The target is a DNA mimic protein DMP19 C-terminal domain-containing protein from Gammaproteobacteria.

Target sequence: MAQEYPASYDAVSEKYEAVGFSNLSEKEQAIYTIWWLEAEVNNGGFHQYFWNSSGDHAAFALKSLNNIGATKTASLLQQAIDVAFNGKLPESRLERQNHLKIDEVSKMDKLGDLDSEFYEYSENFYEMLDAYVAK

Starting antibody Fv, with heavy (HC) and light (LC) chains each numbered sequentially: VH: QVQLQESGPGLVKPSQTLSLTCSFSGFSLSTSGVTVGWIRQPSGKGLEWLAHIIYNNSKRYNPSLKSRLTISKDTSKNQVSLKITSVTAADTAVYFCARYDDENRRFDSWGQGTLVTVSS VL: DIQMTQSTSSLSASVGDRVTITCRASQSIHKLLNWYQQKPGKAVKLLIYWASNLQSGVPSRFSGSGSGTDYTLTISSLQQEDFATYFCQQSLRFPYTFGQGTKLEIK

The predicted pose of the binder on its target:
């Protein structure tokens, strides 16, 4: 089931383009990073998420998912970090890409299983995000 | 040079299973960032995305047909297959396979398509 | 699902004309929109990706623009080989969906 996107994402995206990530508020950063997590995993799985620049914010996305109470989705992201990087999220995109190029059959299968779990959308994290932002 | 070619039965009777194969060259599904998908087009109508499969065997299906679709790959043969069960006349279409570039989110290479007619 | 609407199903034009084809998404797709060209008996051809990026090998008379829910494909000076059907497609979220198509016909 597809989830509705946060109503304020367009405004946050425009602000991001003007002032950059670090000049967004904590709530705006949560909107931006959770949106890109969902968009990238939906399109090409956790592998794509970590491969692309969206993965630069994976630690913040994880923190934000826990803050909004999306603990199932947070658990999936943590498990994906554990599978892809042995629990140590690299500091740079180049390092993430280097880890992802060293593929093992079991790693590929485990990431695919986590993708399949994510695609169940068993937790309405956009609704939780909207509730969190409204406070 | 990227090339994709569909093959299928041409004619299928209602209630049977439609099987399609996409044979491709110039790329491998073992390469990250690349996906093969299936799109169909009923005569005189628009395009409908059906399914795709990526290197780690992760699969996505159009929810409107999900219970009837099975996508699979044979990486050693550079082939992707699609099965559609319990076909009806509504499944009559030209079927395309296409390479999807995950990074740039585009179907950048398409096969010529193969017509499948569902008729008694 | 994200619905893609091309309100014009067919459009008549002459060689040399400037042509604009529109596409609307049922929700913001953040410029993750592609344009394809389809001619009878030929493979579908990608023209534009991410709303405005010209695919390699596509003539510069093709351009795309838009944001949010509203997108356009423009052909600046129509050529004989441009008579075809044009589809938009959102690439934000599965199921990936296409507009119904706009058939460009000779006047």
């Amino acid at each position: 089931m597809a989830q509705e996107y946060p109503a304020s994402y367009d405004a946050v995206s425009e602000k991001y383009e003007a002032v950059g990530f670090s000049n967004l508020s904590e709530k705006e950063q949560a909107i931006y990073t959770i949106w890109w997590l969902e968009a990238e995993v939906n399109n090409g799985g956790f592998h794509q998420y970590f491969w692309n620049s969206s993965g630069d914010h994976a630690a913040f996305a994880l923190k934000s998912l826990n803050n909004i109470g999306a603990t199932k989705t947070a658990s999936l992201l943590q498990q994906a970090i554990d599978v892809a990087f042995n629990g140590k999220l690299p500091e740079s995109r180049l390092e993430r890409q280097n880890h992802l190029k060293i593929d093992e059959v079991s790693k590929m299968d485990k990431l695919g299983d986590l993708d399949s779990e994510f695609y169940e959308y068993s937790e309405n994290f956009y609704e939780m995000l909207d509730a969190y932002v409204a406070k | 040079q990227v090339q994709l070619q569909e093959s299928g039965p041409g004619l299928v009777k209602p209630s049977q299973t439609l099987s399609l194969t996409c044979s491709f060259s110039g790329f491998s599904l073992s390469t990250s960032g690349v996906t093969v998908g299936w799109i169909r087009q009923p005569s005189g109508k628009g395009l409908e995305w059906l399914a795709h499969i990526i290197y780690n065997n992760s699969k996505r299906y159009n929810p409107s047909l999900k219970s009837r679709l099975t996508i699979s790959k044979d990486t050693s043969k550079n082939q992707v297959s699609l099965k559609i069960t319990s076909v009806t006349a509504a499944d009559t279409a030209v079927y395309f396979c296409a390479r999807y570039d995950d990074e740039n989110r585009r179907f950048d290479s398409w096969g010529q398509g193969t017509l499948v007619t569902v008729s008694s | 699902d994200i619905q893609m609407t091309q309100s014009t199903s067919s459009l008549s034009a002459s060689v040399g004309d400037r042509v604009t084809i529109t596409c609307r998404a049922s929700q913001s797709i953040h410029k993750l929109l592609n344009w394809y060209q389809q001619k009878p008996g030929k493979a579908v051809k990608l023209l534009i990706y991410w709303a405005s990026n010209l695919q390699s090998g596509v003539p510069s008379r093709f351009s795309g623009s838009g944001s949010g829910t509203d997108y356009t494909l423009t052909i600046s000076s129509l050529q004989q080989e441009d008579f075809a059907t044009y589809f938009c497609q959102q690439s934000l979220r599965f199921p990936y969906t296409f507009g119904q198509g706009t058939k460009l016909e000779i006047k």

The structures described here and the effect of every mutation are computed predictions, not measurements.

The first variant is HC R105->T, in CDR-H3. The arginine forms a salt bridge with target E40, hydrogen bonds to the backbone of A39 and rests against N43. The variant is predicted to bind much more weakly than the starting design, which remains the parent sequence. The calculation finds no reliable placement for it, so there are no new contacts to inspect. Threonine is probably too short to reach this helical patch.

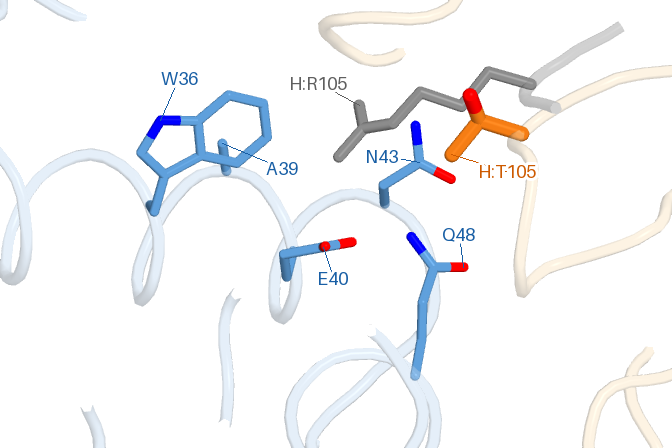
HC R105->T, with the old side chain in gray, the new one in orange, and target W36, A39, E40, N43 and Q48 in blue. Each close-up shows one of several predicted models, with close polar atoms joined by dashes; the text counts only contacts that most of the models share.

HC R105->L puts a hydrophobic side chain in place of the same arginine, beside target A39, E40 and N43. It comes out behind in the prediction and is dropped. The modelled complex is again uncertain, but leucine cannot make arginine's polar bonds and may offer too little surface to compensate.

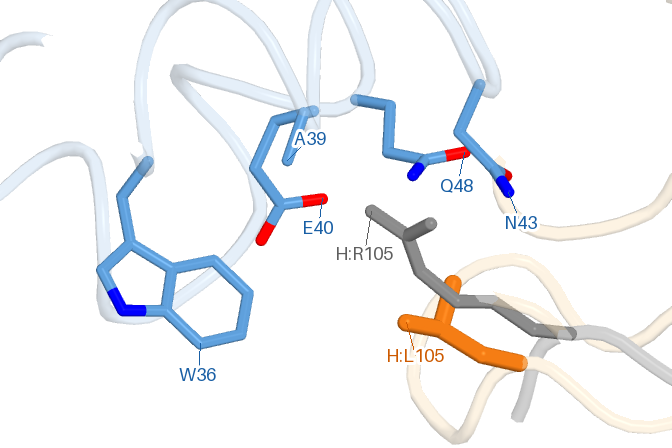
HC R105->L beside target A39, E40 and N43.

LC F94->Y adds a hydroxyl to a CDR-L3 residue that lies against target N42 and hydrogen bonds to it through its own backbone. Predicted affinity is about the same, and the parent sequence keeps phenylalanine. Tyrosine preserves the N42 contacts, and also touches target N43 and bonds to its backbone. An added hydrogen bond can be worth little, perhaps because its partners must give up water to form it.

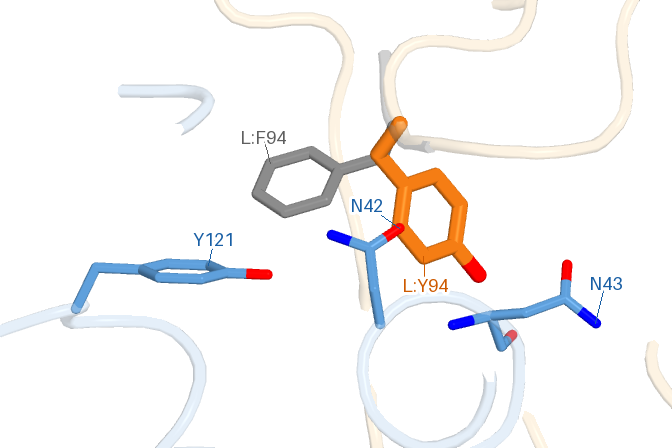
LC F94->Y with target N42, N43 and Y121.

HC Y55->S removes a CDR-H2 ring that sits against target H47 and hydrogen bonds to it. The variant comes out level in the prediction and is not carried forward. Serine only grazes target M108. Meanwhile, HC D102 trades its backbone bond to target N43 for contact with Q48, and HC E103 gains a salt bridge with target R93. These CDR-H3 adjustments may offset the loss, so the tie need not mean the tyrosine is idle.

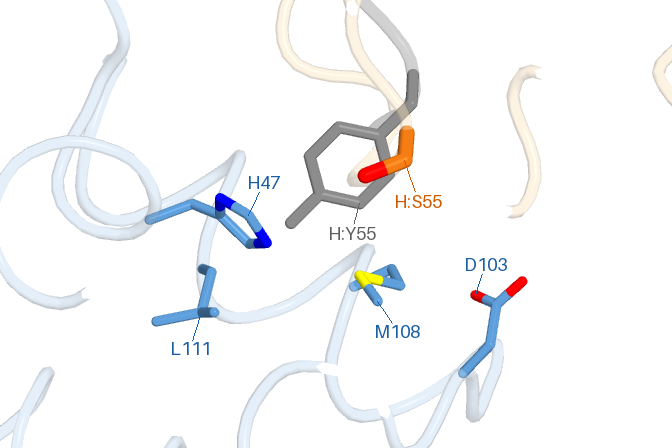
HC Y55->S among target H47, D103, M108 and L111.

HC R105->I exchanges the arginine that engages target A39, E40 and N43 for a β-branched hydrophobic residue. The calculation disfavors it, and arginine stays. No dependable structure emerges, though isoleucine, with its bulk close to the backbone, plausibly falls short of the target helix.

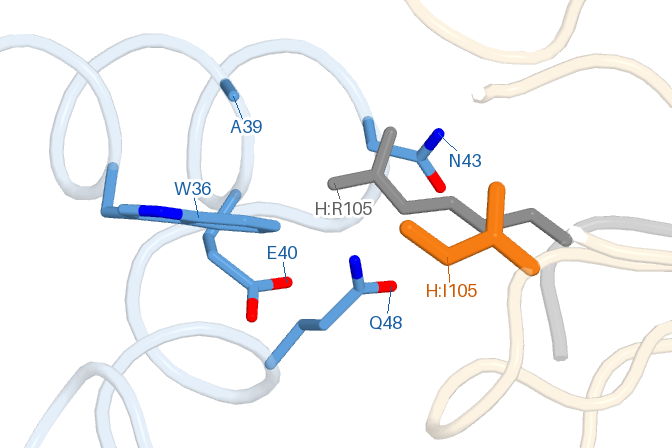
HC R105->I near target A39, E40 and N43.

HC R105->Q offers a flexible, neutral amide in place of the charged group that bonds to target E40 and the A39 backbone. Predicted affinity is lower, leaving the parent sequence unchanged. This complex is also too uncertain to interpret in detail. The result suggests that hydrogen-bonding ability in a smaller side chain is not enough here.

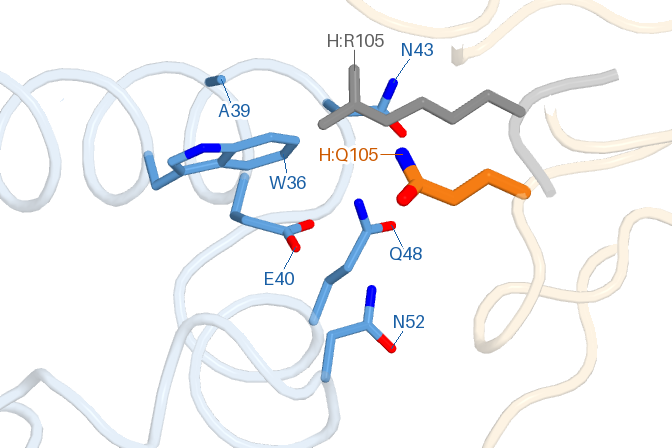
HC R105->Q with target A39, E40, N43 and N52.

HC D102->P alters a CDR-H3 residue whose contact with target N43 is a hydrogen bond from its own backbone. The variant is predicted to bind more tightly and becomes the parent sequence. Proline gives up that bond and nestles against target Q48. Next door, HC E103 gains a hydrogen bond to target W51 and a salt bridge with target R93, while the LC S91 backbone now bonds to target N43. Proline may hold the loop in a useful shape, and shedding a negative charge may also help against this acidic target.

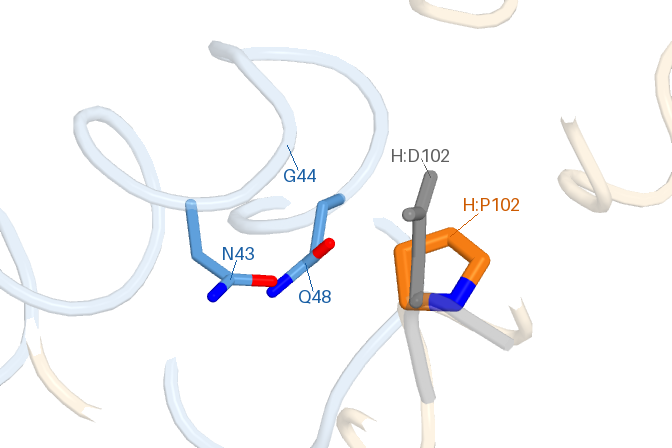
HC D102->P beside target N43, G44 and Q48.

HC R60->H changes a CDR-H2 arginine that, in the new parent sequence, lies against target Y119. It underperforms in silico and is set aside. Histidine still touches Y119 and adds a hydrogen bond to it, and HC Y100 gains packing against target N43, so the contacts do not explain the result. One possibility is that arginine's positive charge suits the acidic target better than a mostly neutral histidine does.

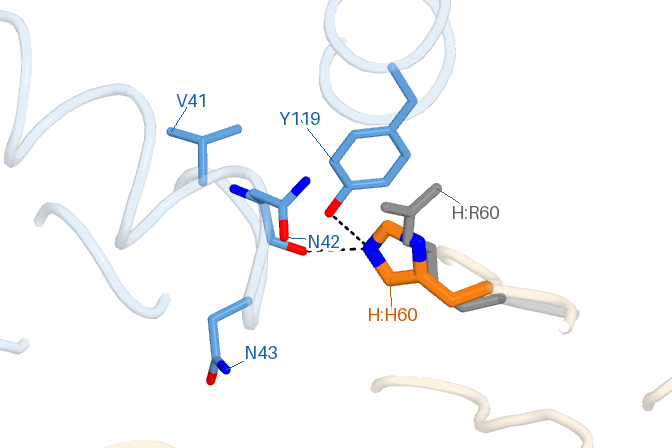
HC R60->H with target V41, N42, N43 and Y119.

HC Y100->Q replaces a CDR-H3 tyrosine that hydrogen bonds to target N43. The variant is predicted to bind more weakly, so tyrosine is retained. Glutamine makes only glancing contact with N43. Its amide could pair with an asparagine in principle, but the longer, stiffer tyrosine probably places its polar group more effectively.

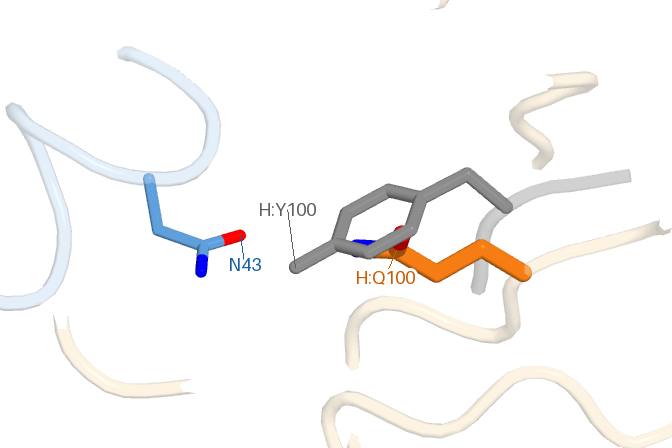
HC Y100->Q and target N43.

HC R105->L is now made in the parent sequence carrying HC P102, where the arginine still contacts target A39, E40 and N43. It comes out behind in the prediction and is not kept. This time the complex can be interpreted, and leucine merely brushes target E40, N43 and Q48. That supports the idea that it loses the polar bonds without filling the space.

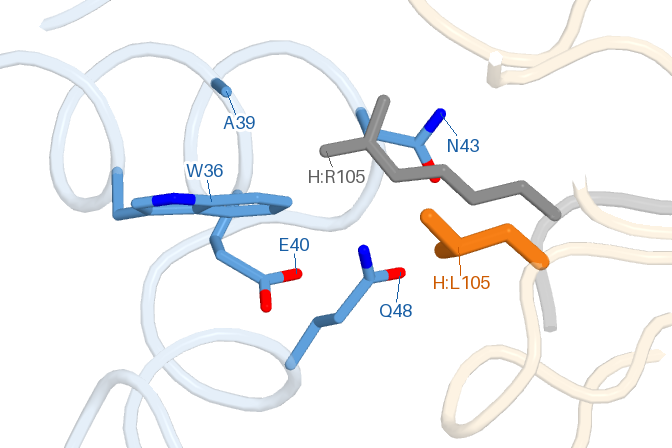
HC R105->L alongside target E40, N43 and Q48.

LC Y96->E puts a carboxylate where a CDR-L3 tyrosine hydrogen bonds to target N43. Predicted affinity is essentially unchanged, and the parent sequence keeps tyrosine. Glutamate also bonds to N43, although the bond from the LC S91 backbone to that residue disappears. A polar partner for N43 may matter more at this position than an aromatic ring.

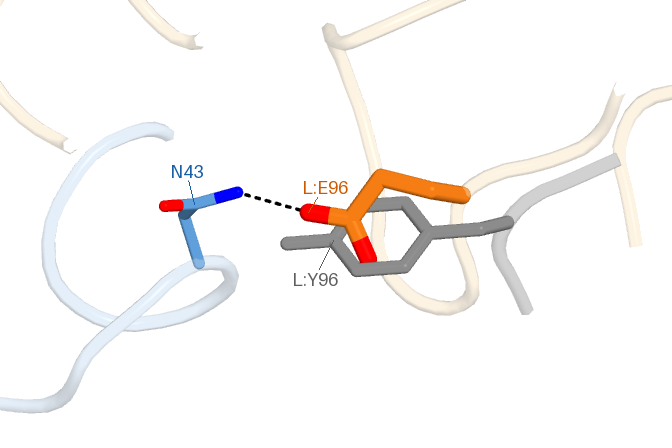
LC Y96->E and target N43.

HC S58->G strips the side chain from a CDR-H2 serine that hydrogen bonds to target D115 in the parent sequence. The mutation is disfavored by the calculation and dropped. Glycine makes no consistent contact with the target. A hydroxyl is a good donor for a carboxylate, so the lost bond is the likely cost, and glycine may loosen the loop as well.

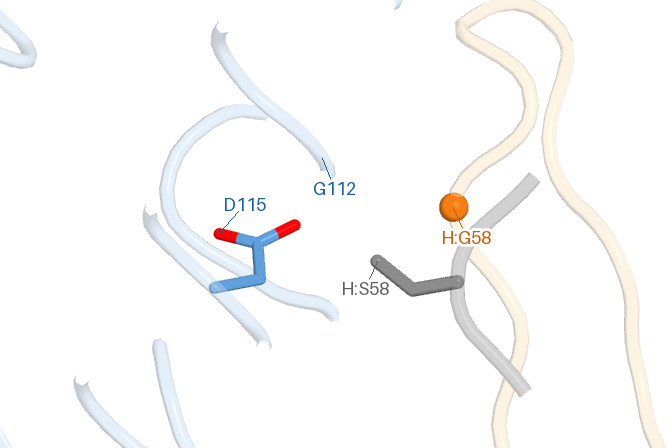
HC S58->G near target G112 and D115.

HC R105->W brings a large, uncharged indole to the position where arginine pairs with target E40, bonds to the A39 backbone and touches N43. It outperforms the parent sequence in silico and is carried forward along with HC P102. The salt bridge and backbone bond are gone, but tryptophan lies across target W36, A39, E40 and N43, and HC Y100 gains packing against N43. Reach and surface coverage therefore seem to matter more here than charge. Arginine and tryptophan can both span the patch, whereas threonine, leucine, isoleucine and glutamine are presumably too small.

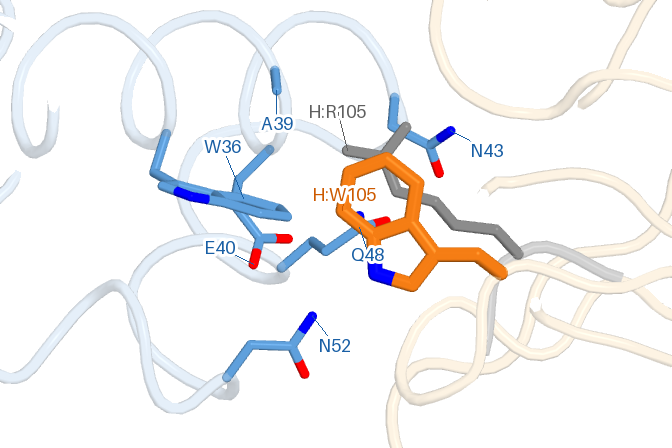
HC R105->W with target W36, A39, E40 and N43.

HC P102->F replaces the proline, which by now touches target Q48 and makes a hydrogen bond from its backbone to target N52. The variant is predicted to bind much more tightly and becomes the parent sequence. Phenylalanine keeps those contacts and extends onto target H47 and W51. HC Y55 gains contact with target D103 but loses its hydrogen bond to H47, and HC E103 loses its salt bridge with target R93. Burying a ring among the target's aromatic side chains likely outweighs these polar losses. It also suggests that proline's advantage over aspartate owes more to its nonpolar character than to its rigidity.

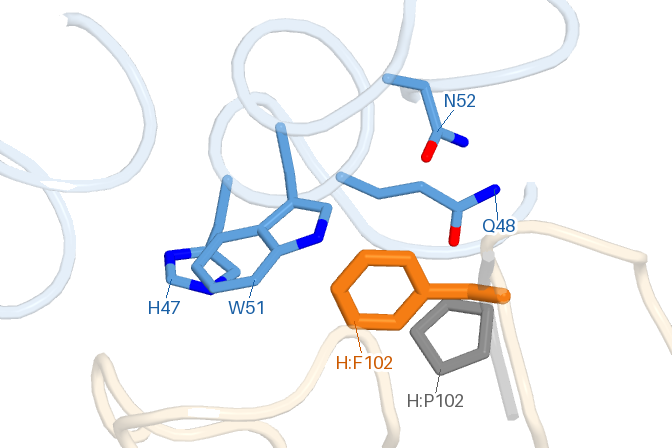
HC P102->F among target H47, Q48, W51 and N52.

The best design overall is HC D102->F/R105->W relative to the start. Its predicted affinity is much higher than that of the starting design, and its interface is modelled with confidence.

Final sequence: VH: QVQLQESGPGLVKPSQTLSLTCSFSGFSLSTSGVTVGWIRQPSGKGLEWLAHIIYNNSKRYNPSLKSRLTISKDTSKNQVSLKITSVTAADTAVYFCARYDFENWRFDSWGQGTLVTVSS VL: DIQMTQSTSSLSASVGDRVTITCRASQSIHKLLNWYQQKPGKAVKLLIYWASNLQSGVPSRFSGSGSGTDYTLTISSLQQEDFATYFCQQSLRFPYTFGQGTKLEIK

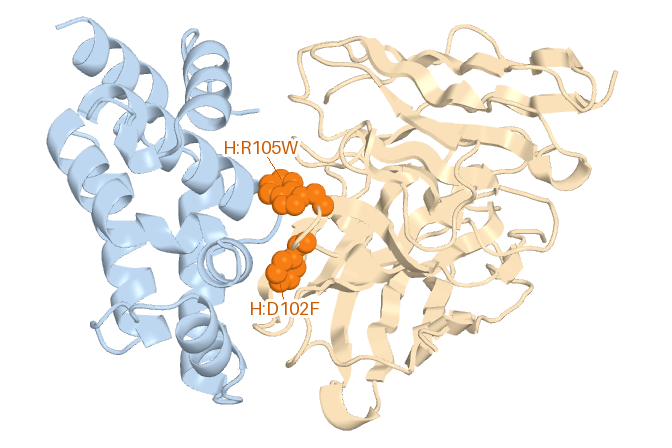
The whole final complex, with the target in pale blue, the binder in pale orange, and the side chains from HC D102->F/R105->W as orange spheres.

Against this target, the predictions favor large aromatic side chains in CDR-H3: phenylalanine at HC 102 to meet target H47, Q48 and W51, and tryptophan at HC 105 to cover target W36, A39, E40 and N43. Around them, they favor keeping HC Y100 as a hydrogen-bond partner for target N43, HC S58 as a donor to target D115, and HC R60 against target Y119. HC 55, LC 94 and LC 96 also sit in the interface, but each tolerates the one substitution tried, with the LC replacements preserving their hydrogen bonds to target N42 and N43, respectively.

The calculation disfavors small or medium side chains at HC 105, aspartate at HC 102, glutamine at HC 100, histidine at HC 60 and glycine at HC 58. Giving up a salt bridge can be favorable in these predictions when broad packing against the target's helices takes its place.